Mutating a minibinder against a DUF1722 domain-containing protein

The starting design was a 65-residue minibinder, and its target was a DUF1722 domain-containing protein from Planococcaceae, possibly just one domain of it. All structures here were computed, so every effect on binding is a prediction and none is a measurement.

Target sequence: MDKKRKEKERLWRTSKYEVLAHSESTYRFIQQRVNEASYDEVARWIDEAKRIEPTTGAVTNAYEHMWGYFKKKATTEERRIVFEQLHRFQHGELVEHDLWKTLYELAERYEETYLLQSTLLVPFKR

Starting binder: MRRFRRLLDDEDLTEEEKLENRLMNLVFDILKAKNPDKPMVEIVAEADKIMKELMRIFGGDDEDQ

A model of the two together, with the target as the first chain:
């Protein structure tokens, strides 16, 4: 009966950080309505959000939210690297791909399965 | 687990931030009800404009007025 609902929940769970990296406002719209929306509506909303050009601020916001999964586990050196990468990104020395790679390495090291399923991090899987 | 930070989690928000979130959701609902065929990104863009005006009226504009 509810295979489509489970597929919708997985779709949103795995896509939400990518949507957030494009726009916090679209993330909020979808998050508040995902339970009542159809799978097709959620898929369409995700596609619409991904067409919005990411800004430095939106990428920073998504990166910091995902970093939150590690902040109590990470070493001092890992924290320094994470924020050095963010600083470099904000100054045009890195691109967002470099930020997602850094988060992937932490997610793999600390076995953060929830983040490893994110569409932002899946491309780094071996 | 209890201190695990979640996106848009009300537990870590001030009362003002909670009110702002509730207002934004009401604006979304109104715009969607009035424009059921409008693309989501257009609804969100208009909601952002309305929220900026509401925050200017209620919170005072800390920027150049």
């Amino acid at each position: 009966m509810d295979k489509k609902r489970k597929e919708k929940e997985r779709l949103w769970r795995t896509s939400k950080y990518e949507v957030l990296a494009h726009s916090e406002s679209t993330y909020r719209f979808i998050q508040q309505r995902v339970n009542e929306a159809s799978y097709d509506e959620v898929a369409r909303w995700i596609d619409e959000a991904k067409r919005i050009e990411p800004t430095t601020g939106a990428v920073t916001n998504a990166y910091e939210h995902m970093w939150g999964y590690f902040k109590k586990k990470a070493t001092t050196e890992e924290r320094r690297i994470v924020f050095e990468q963010l600083h470099r990104f904000q100054h045009g020395e890195l691109v967002e791909h470099d930020l997602w790679k850094t988060l992937y390495e932490l997610a793999e090291r600390y076995e953060e399965t929830y983040l490893l399923q994110s569409t932002l991090l899946v491309p780094f899987k071996r | 687990m209890r201190r695990f930070r979640r996106l848009l989690d009300d537990e870590d928000l001030t009362e003002e931030e909670k009110l702002e979130n509730r207002l934004m959701n009401l604006v979304f609902d109104i715009l969607k009800a009035k424009n059921p065929d409008k693309p989501m990104v257009e609804i969100v863009a208009e909601a952002d404009k309305i929220m900026k005006e509401l925050m200017r009226i209620f919170g005072g504009d800390d920027e150049d007025q």

The binder lay across a largely helical surface. From its N-terminal loop, L7 touched target Y17 and H65, and L8 touched target Y27. In helix 1, N21, M24, N25, F28, D29 and K32 faced the target between S25 and R33. In helix 2, M40, V41 and V44 covered a patch including target T26, F29, W45, E48 and I52, while D48 hydrogen-bonded to target S25.

Each variant was compared with the parent, the best design up to that point. Numbered residues are the binder's unless marked as the target's.

Variant 1. R3W with L8E made for a worse predicted binder. W3 only grazed target H65. Position 8 traded its packing on target Y27 for a salt bridge with target K16, and M24 and N25 lost packing too. An exposed charge pair may have been poor compensation for nonpolar contact, though the mutations were not tested separately.

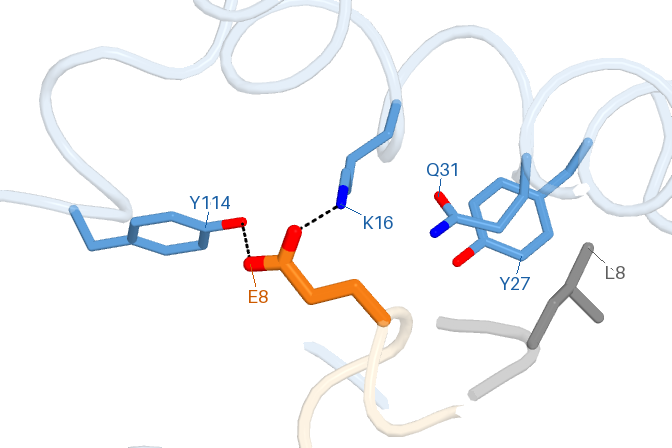
L8E near target K16 and Y27, old binder overlaid on the new pose; close-ups show the old side chain in gray, the new in orange and target residues in blue. Here and below, any dashes link polar atoms that lie close in one sampled model; a bond that most other predictions lack is treated as absent in the text.

Variant 2. When R3E and D48T were introduced, modelled binding loosened. E3 hardly reached target K71, and T48 failed to keep the aspartate's hydrogen bond to target S25, perhaps because threonine is uncharged and reaches less far. The binder moved, and V44 came off target T26.

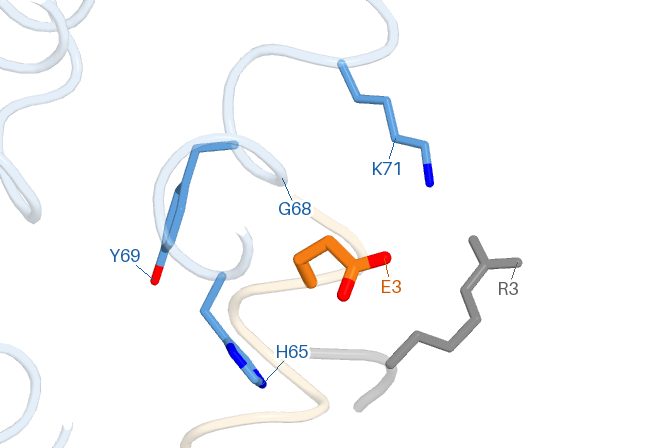
R3E near target H65 and K71, old binder overlaid on the new pose.

Variant 3. N21S, N25D, P39K and V44L had a marked consequence for predicted complex formation: a large loss. In the parent, N21 had hydrogen-bonded to target R28, N25 had met target Q32 and R33, and V44 had rested against target S25, T26 and F29. The variant could not be placed reliably, leaving the cause unresolved.

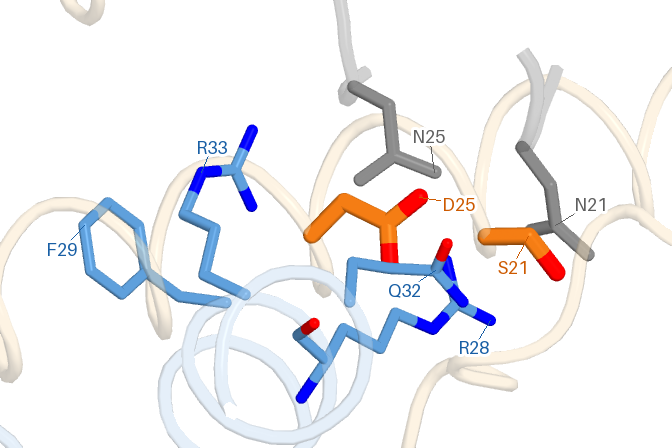
N25D and N21S near target R28, Q32 and R33, overlaid on the parent's pose.

Variant 4. M40R alone made for a far worse predicted binder. The methionine had nestled among target T26, F29, W45 and E48, whereas the arginine variant found no dependable pose. This largely nonpolar pocket probably could not accommodate a long, charged side chain, even with a glutamate nearby.

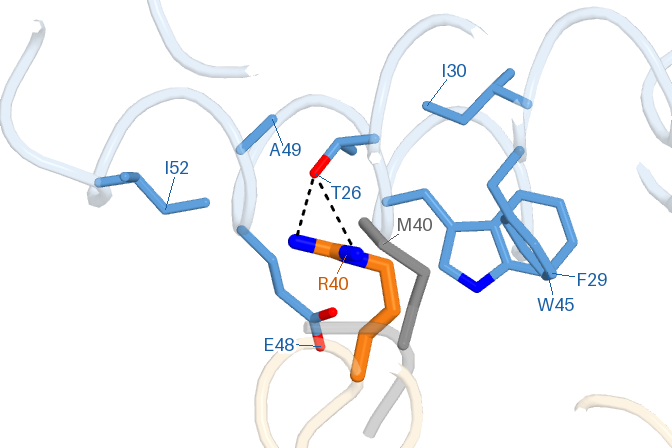
M40R among target T26, F29, W45 and E48.

Variant 5. With R3T, L8V, M40T and V44L, computed binding was looser. T3 stayed clear of the target, and V8 touched target Y27 and H65. T40 hydrogen-bonded to target W45 but gave up packing on target T26 and E48, while L44 lost target S25. The smaller threonine may have underfilled the pocket, although the whole binder also moved.

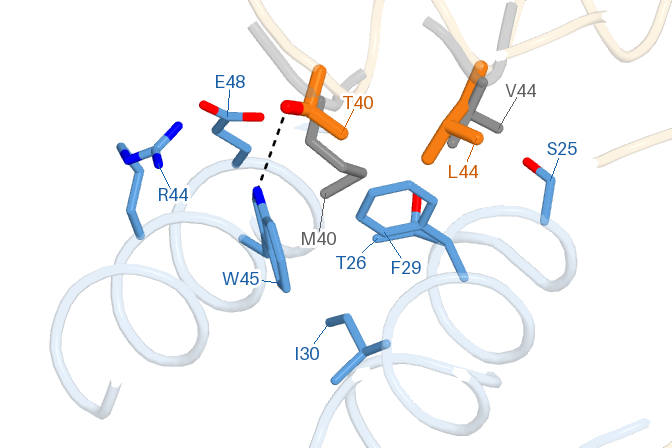
M40T and V44L near target T26, F29 and W45.

Variant 6. For R5Y, L7I, F28Q and D48L, the predicted consequence was a large loss. No trustworthy pose emerged. Glutamine replaced a ring that had lain against target R28, F29 and R33, and leucine could not supply D48's hydrogen bond to target S25. Either could have mattered, as could the loop mutations.

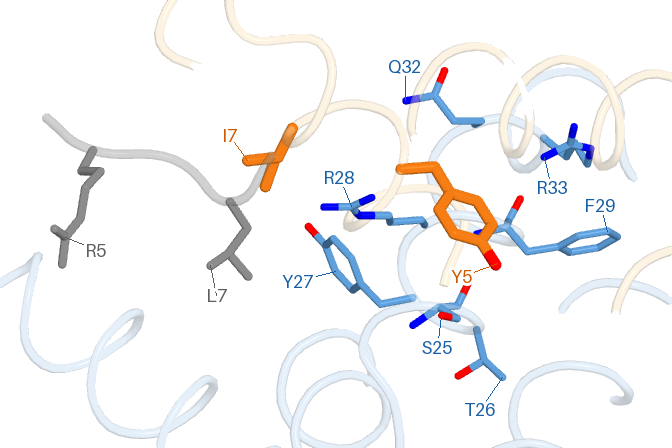
L7I and R5Y overlaid on the parent's pose, with target Y27, R28 and F29.

Variant 7. Against this target, V41G made for a far worse modelled binder. Valine had packed against target E48 and I52 and formed a backbone hydrogen bond with that glutamate; glycine kept only a faint contact with it. Removing the side chain erased the packing and may also have loosened the start of helix 2.

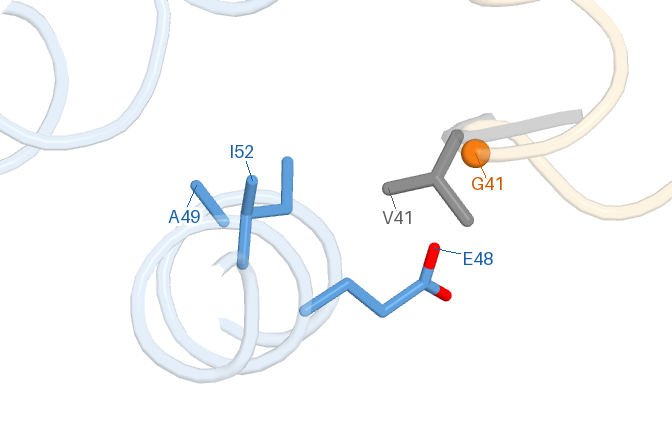
V41G beside target E48, A49 and I52.

Variant 8. Introducing F28W and P39R gave much looser predicted binding. The resulting pose was too uncertain to interpret. Tryptophan may have been too bulky beside target F29 and R33. Alternatively, although P39 had only brushed target E48, its rigid ring may have shaped the turn into helix 2.

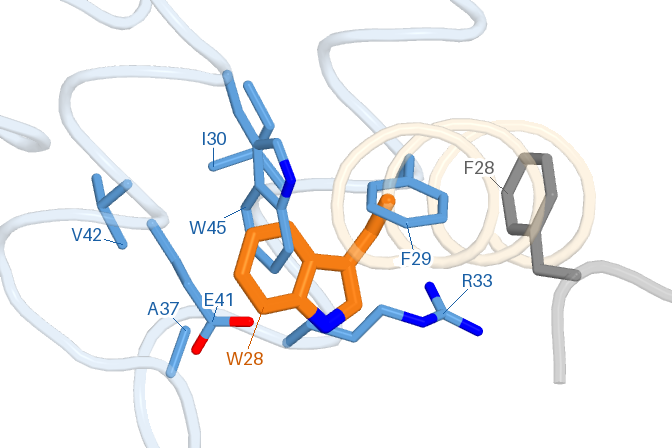
F28W near target F29, R33 and W45, overlaid on the parent's pose.

Variant 9. N21F, M24Q, M40Y and V44L brought a loss in predicted complex formation. F21 exchanged a hydrogen bond to target R28 for packing, and Q24 left target S25. Y40 retained methionine's packing partners and hydrogen-bonded to the backbone of target W45, but L44 again lost target S25. The binder shifted, and N25 and F28 let go of target R33. Larger side chains may have displaced it.

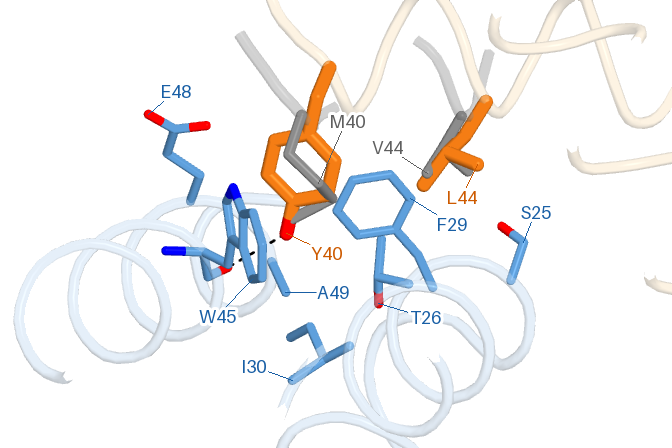
M40Y and V44L near target T26, F29 and W45.

Variant 10. E15P with N25S made for a better predicted binder. Position 15 made no lasting target contact before or after. The shorter S25 kept the backbone hydrogen bond to target R33 and added hydrogen bonds to target Q32 and R33 as the binder resettled. These bonds may have helped, as may proline's rigidity near the start of helix 1. This variant became the parent.

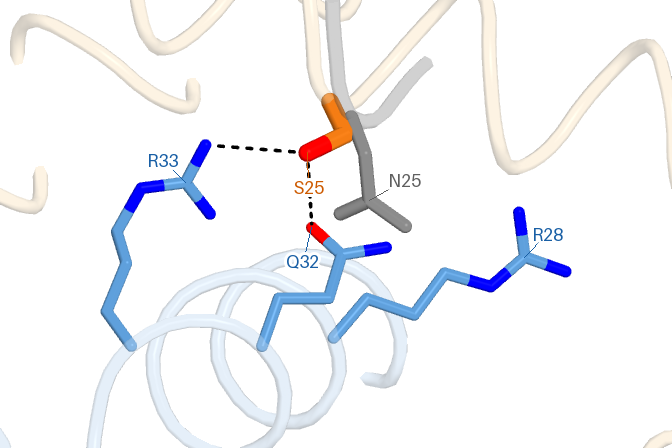
N25S beside target R28, Q32 and R33.

Variant 11. When L7P was introduced, modelled binding tightened. Leucine had leaned on target H65, whereas P7 made a backbone hydrogen bond to target R28, and N21 lost its own bond to that arginine. In the adjusted pose, L8 gained packing on target L20 and Y27, and R5 reached target E64. Proline restricts the backbone, so it plausibly held the loop in a shape that seated L8. The mutation was carried forward.

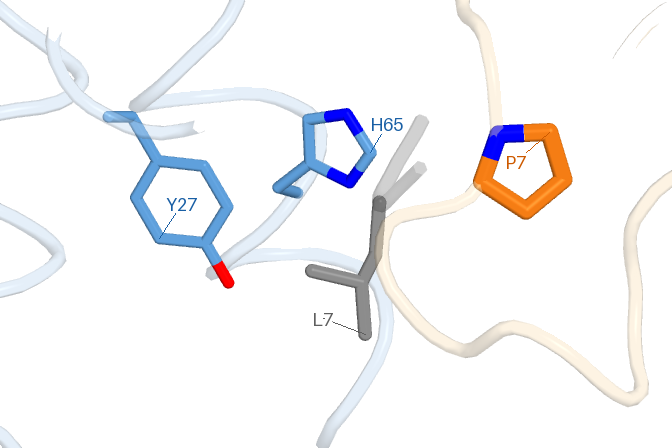
L7P near target Y27 and H65.

Variant 12. R6Q and L8V had a pronounced effect on the predicted complex: a large loss. R6 had packed on target R28 and made a backbone hydrogen bond to target H65; Q6 did neither. V8 kept only target Y27, losing target L20 and H65, and P7's hydrogen bond disappeared. Valine may have been too short to anchor the loop, though R6Q could share the blame.

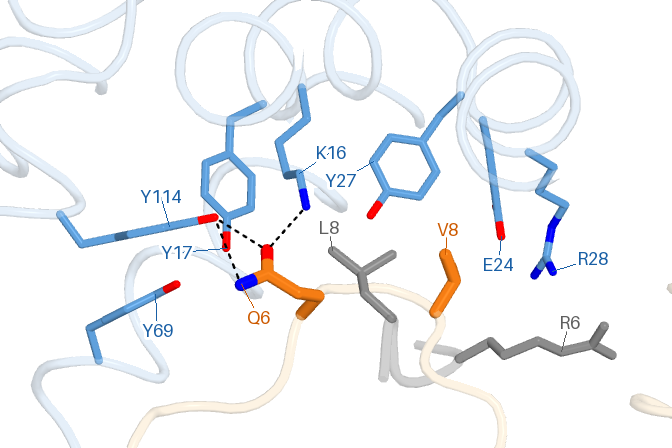
L8V and R6Q near target Y17, Y27 and R28.

Variant 13. D10F, S25G, F28Y and D29E made for a better computed binder. F10, like the aspartate, made no persistent target contact. G25 lost serine's hydrogen bonds, Y28 kept target F29 but left target R33, and E29 lost the salt bridge to that arginine. K32 also left target F29 and no longer sat close to target R33. Relief of that positive-charge repulsion may have helped, but the contacts did not really explain the gain. All four mutations passed into the new parent.

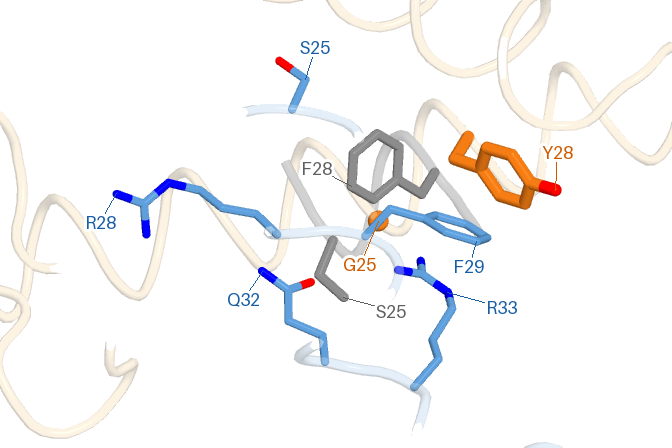
F28Y and S25G near target F29, Q32 and R33.

Variant 14. With F4A, R5Y, R6E and P7N, predicted binding was much looser. Position 4 remained marginal, while positions 5 to 7 disengaged, losing R5's packing on target N61 and both backbone hydrogen bonds to target R28. F10 now reached target Q31 and Q32, apparently too little to make up for the released loop.

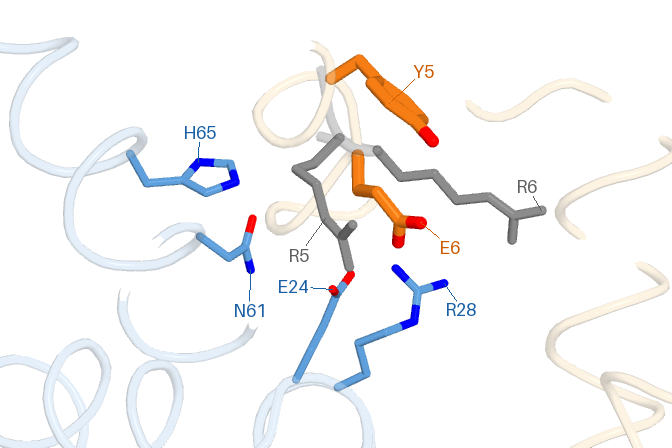
R5Y and R6E near target R28, N61 and H65.

Variant 15. The modelled consequence of R6E, L8Q, G25Y and P39N was a large loss. E6 swapped target R28 for hydrogen bonds to target Y17 and Y27, Y25 packed on target F29, R33 and W45, and N39 engaged target E48 and I52. However, polar Q8 abandoned leucine's site, and in the altered pose V41 lost target E48 and D48 lost target S25. The new contacts seemed to come at the expense of more valuable ones.

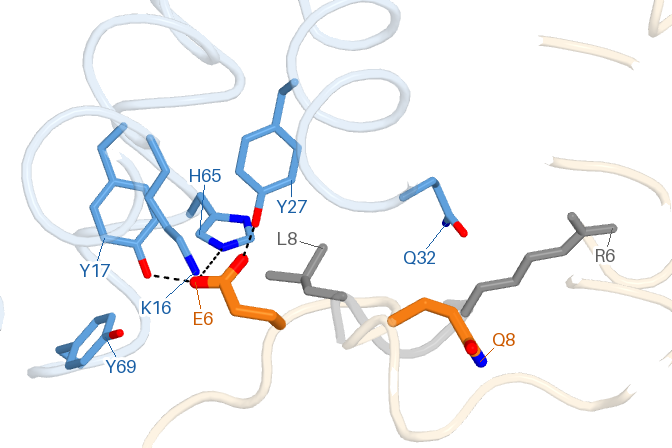
R6E and L8Q near target Y17, Y27 and H65, old binder overlaid on the new pose.

Variant 16. P7L, V27I, E29D and L54I made for a worse predicted binder. Positions 27 and 54 stayed off the interface, and D29 restored the salt bridge with target R33. But the binder moved, position 7 lost its backbone bond to target R28, and L8 came away from target L20, Y27 and H65. This mirrored variant 11, supporting the idea that proline positioned its neighbour.

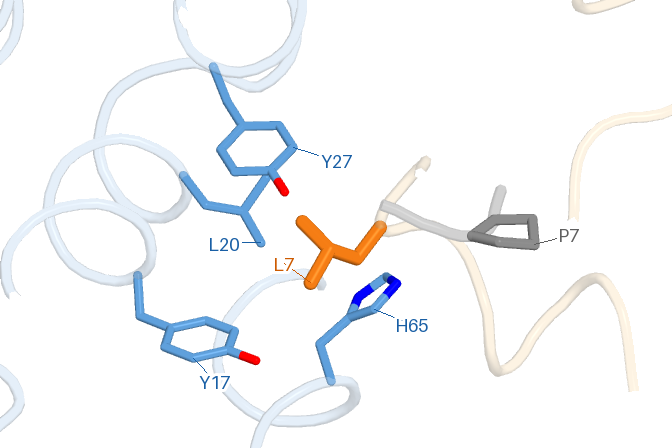
P7L near target L20, Y27 and H65, old binder overlaid on the new pose.

The best design overall was variant 13, carrying L7P, D10F, E15P, N25G, F28Y and D29E. It was predicted to be a far better binder than the starting design, with a confidently modelled interface.

Final binder: MRRFRRPLDFEDLTPEEKLENRLMGLVYEILKAKNPDKPMVEIVAEADKIMKELMRIFGGDDEDQ

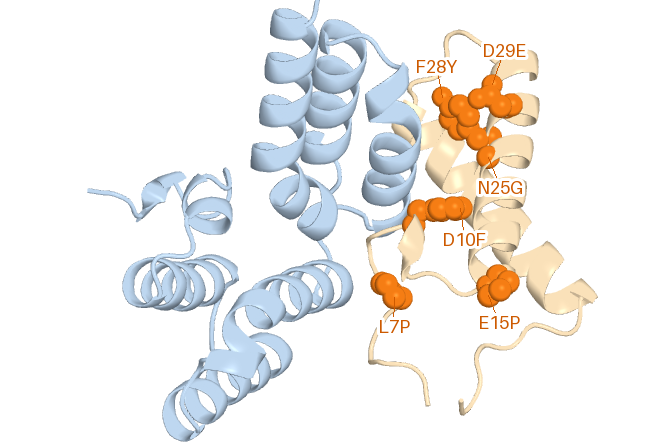
The final complex, with the target pale blue, the binder pale orange and side chains that differ from the start as orange spheres.

For this target, the predictions favored two anchors. One was the loop, with rigid P7, hydrophobic L8 against target L20, Y27 and H65, R5 on target N61, and backbone hydrogen bonds from positions 6 and 7 to target R28. The other was helix 2, with flexible, nonpolar M40 among target T26, F29 and W45, and branched V41 against target E48 and I52. Compact V44 lay on target S25 and F29, beside D48's hydrogen bond to target S25. Between the anchors, a phenylalanine or tyrosine at position 28 covered target F29, while the salt bridge to target R33 appeared dispensable.

The clearest things to avoid, each tested alone, were arginine at position 40 and glycine at position 41. Evidence from combined mutations also argued, less firmly, against shorter or polar residues at position 8, leucine at position 44, and replacing R6, P39 or D48.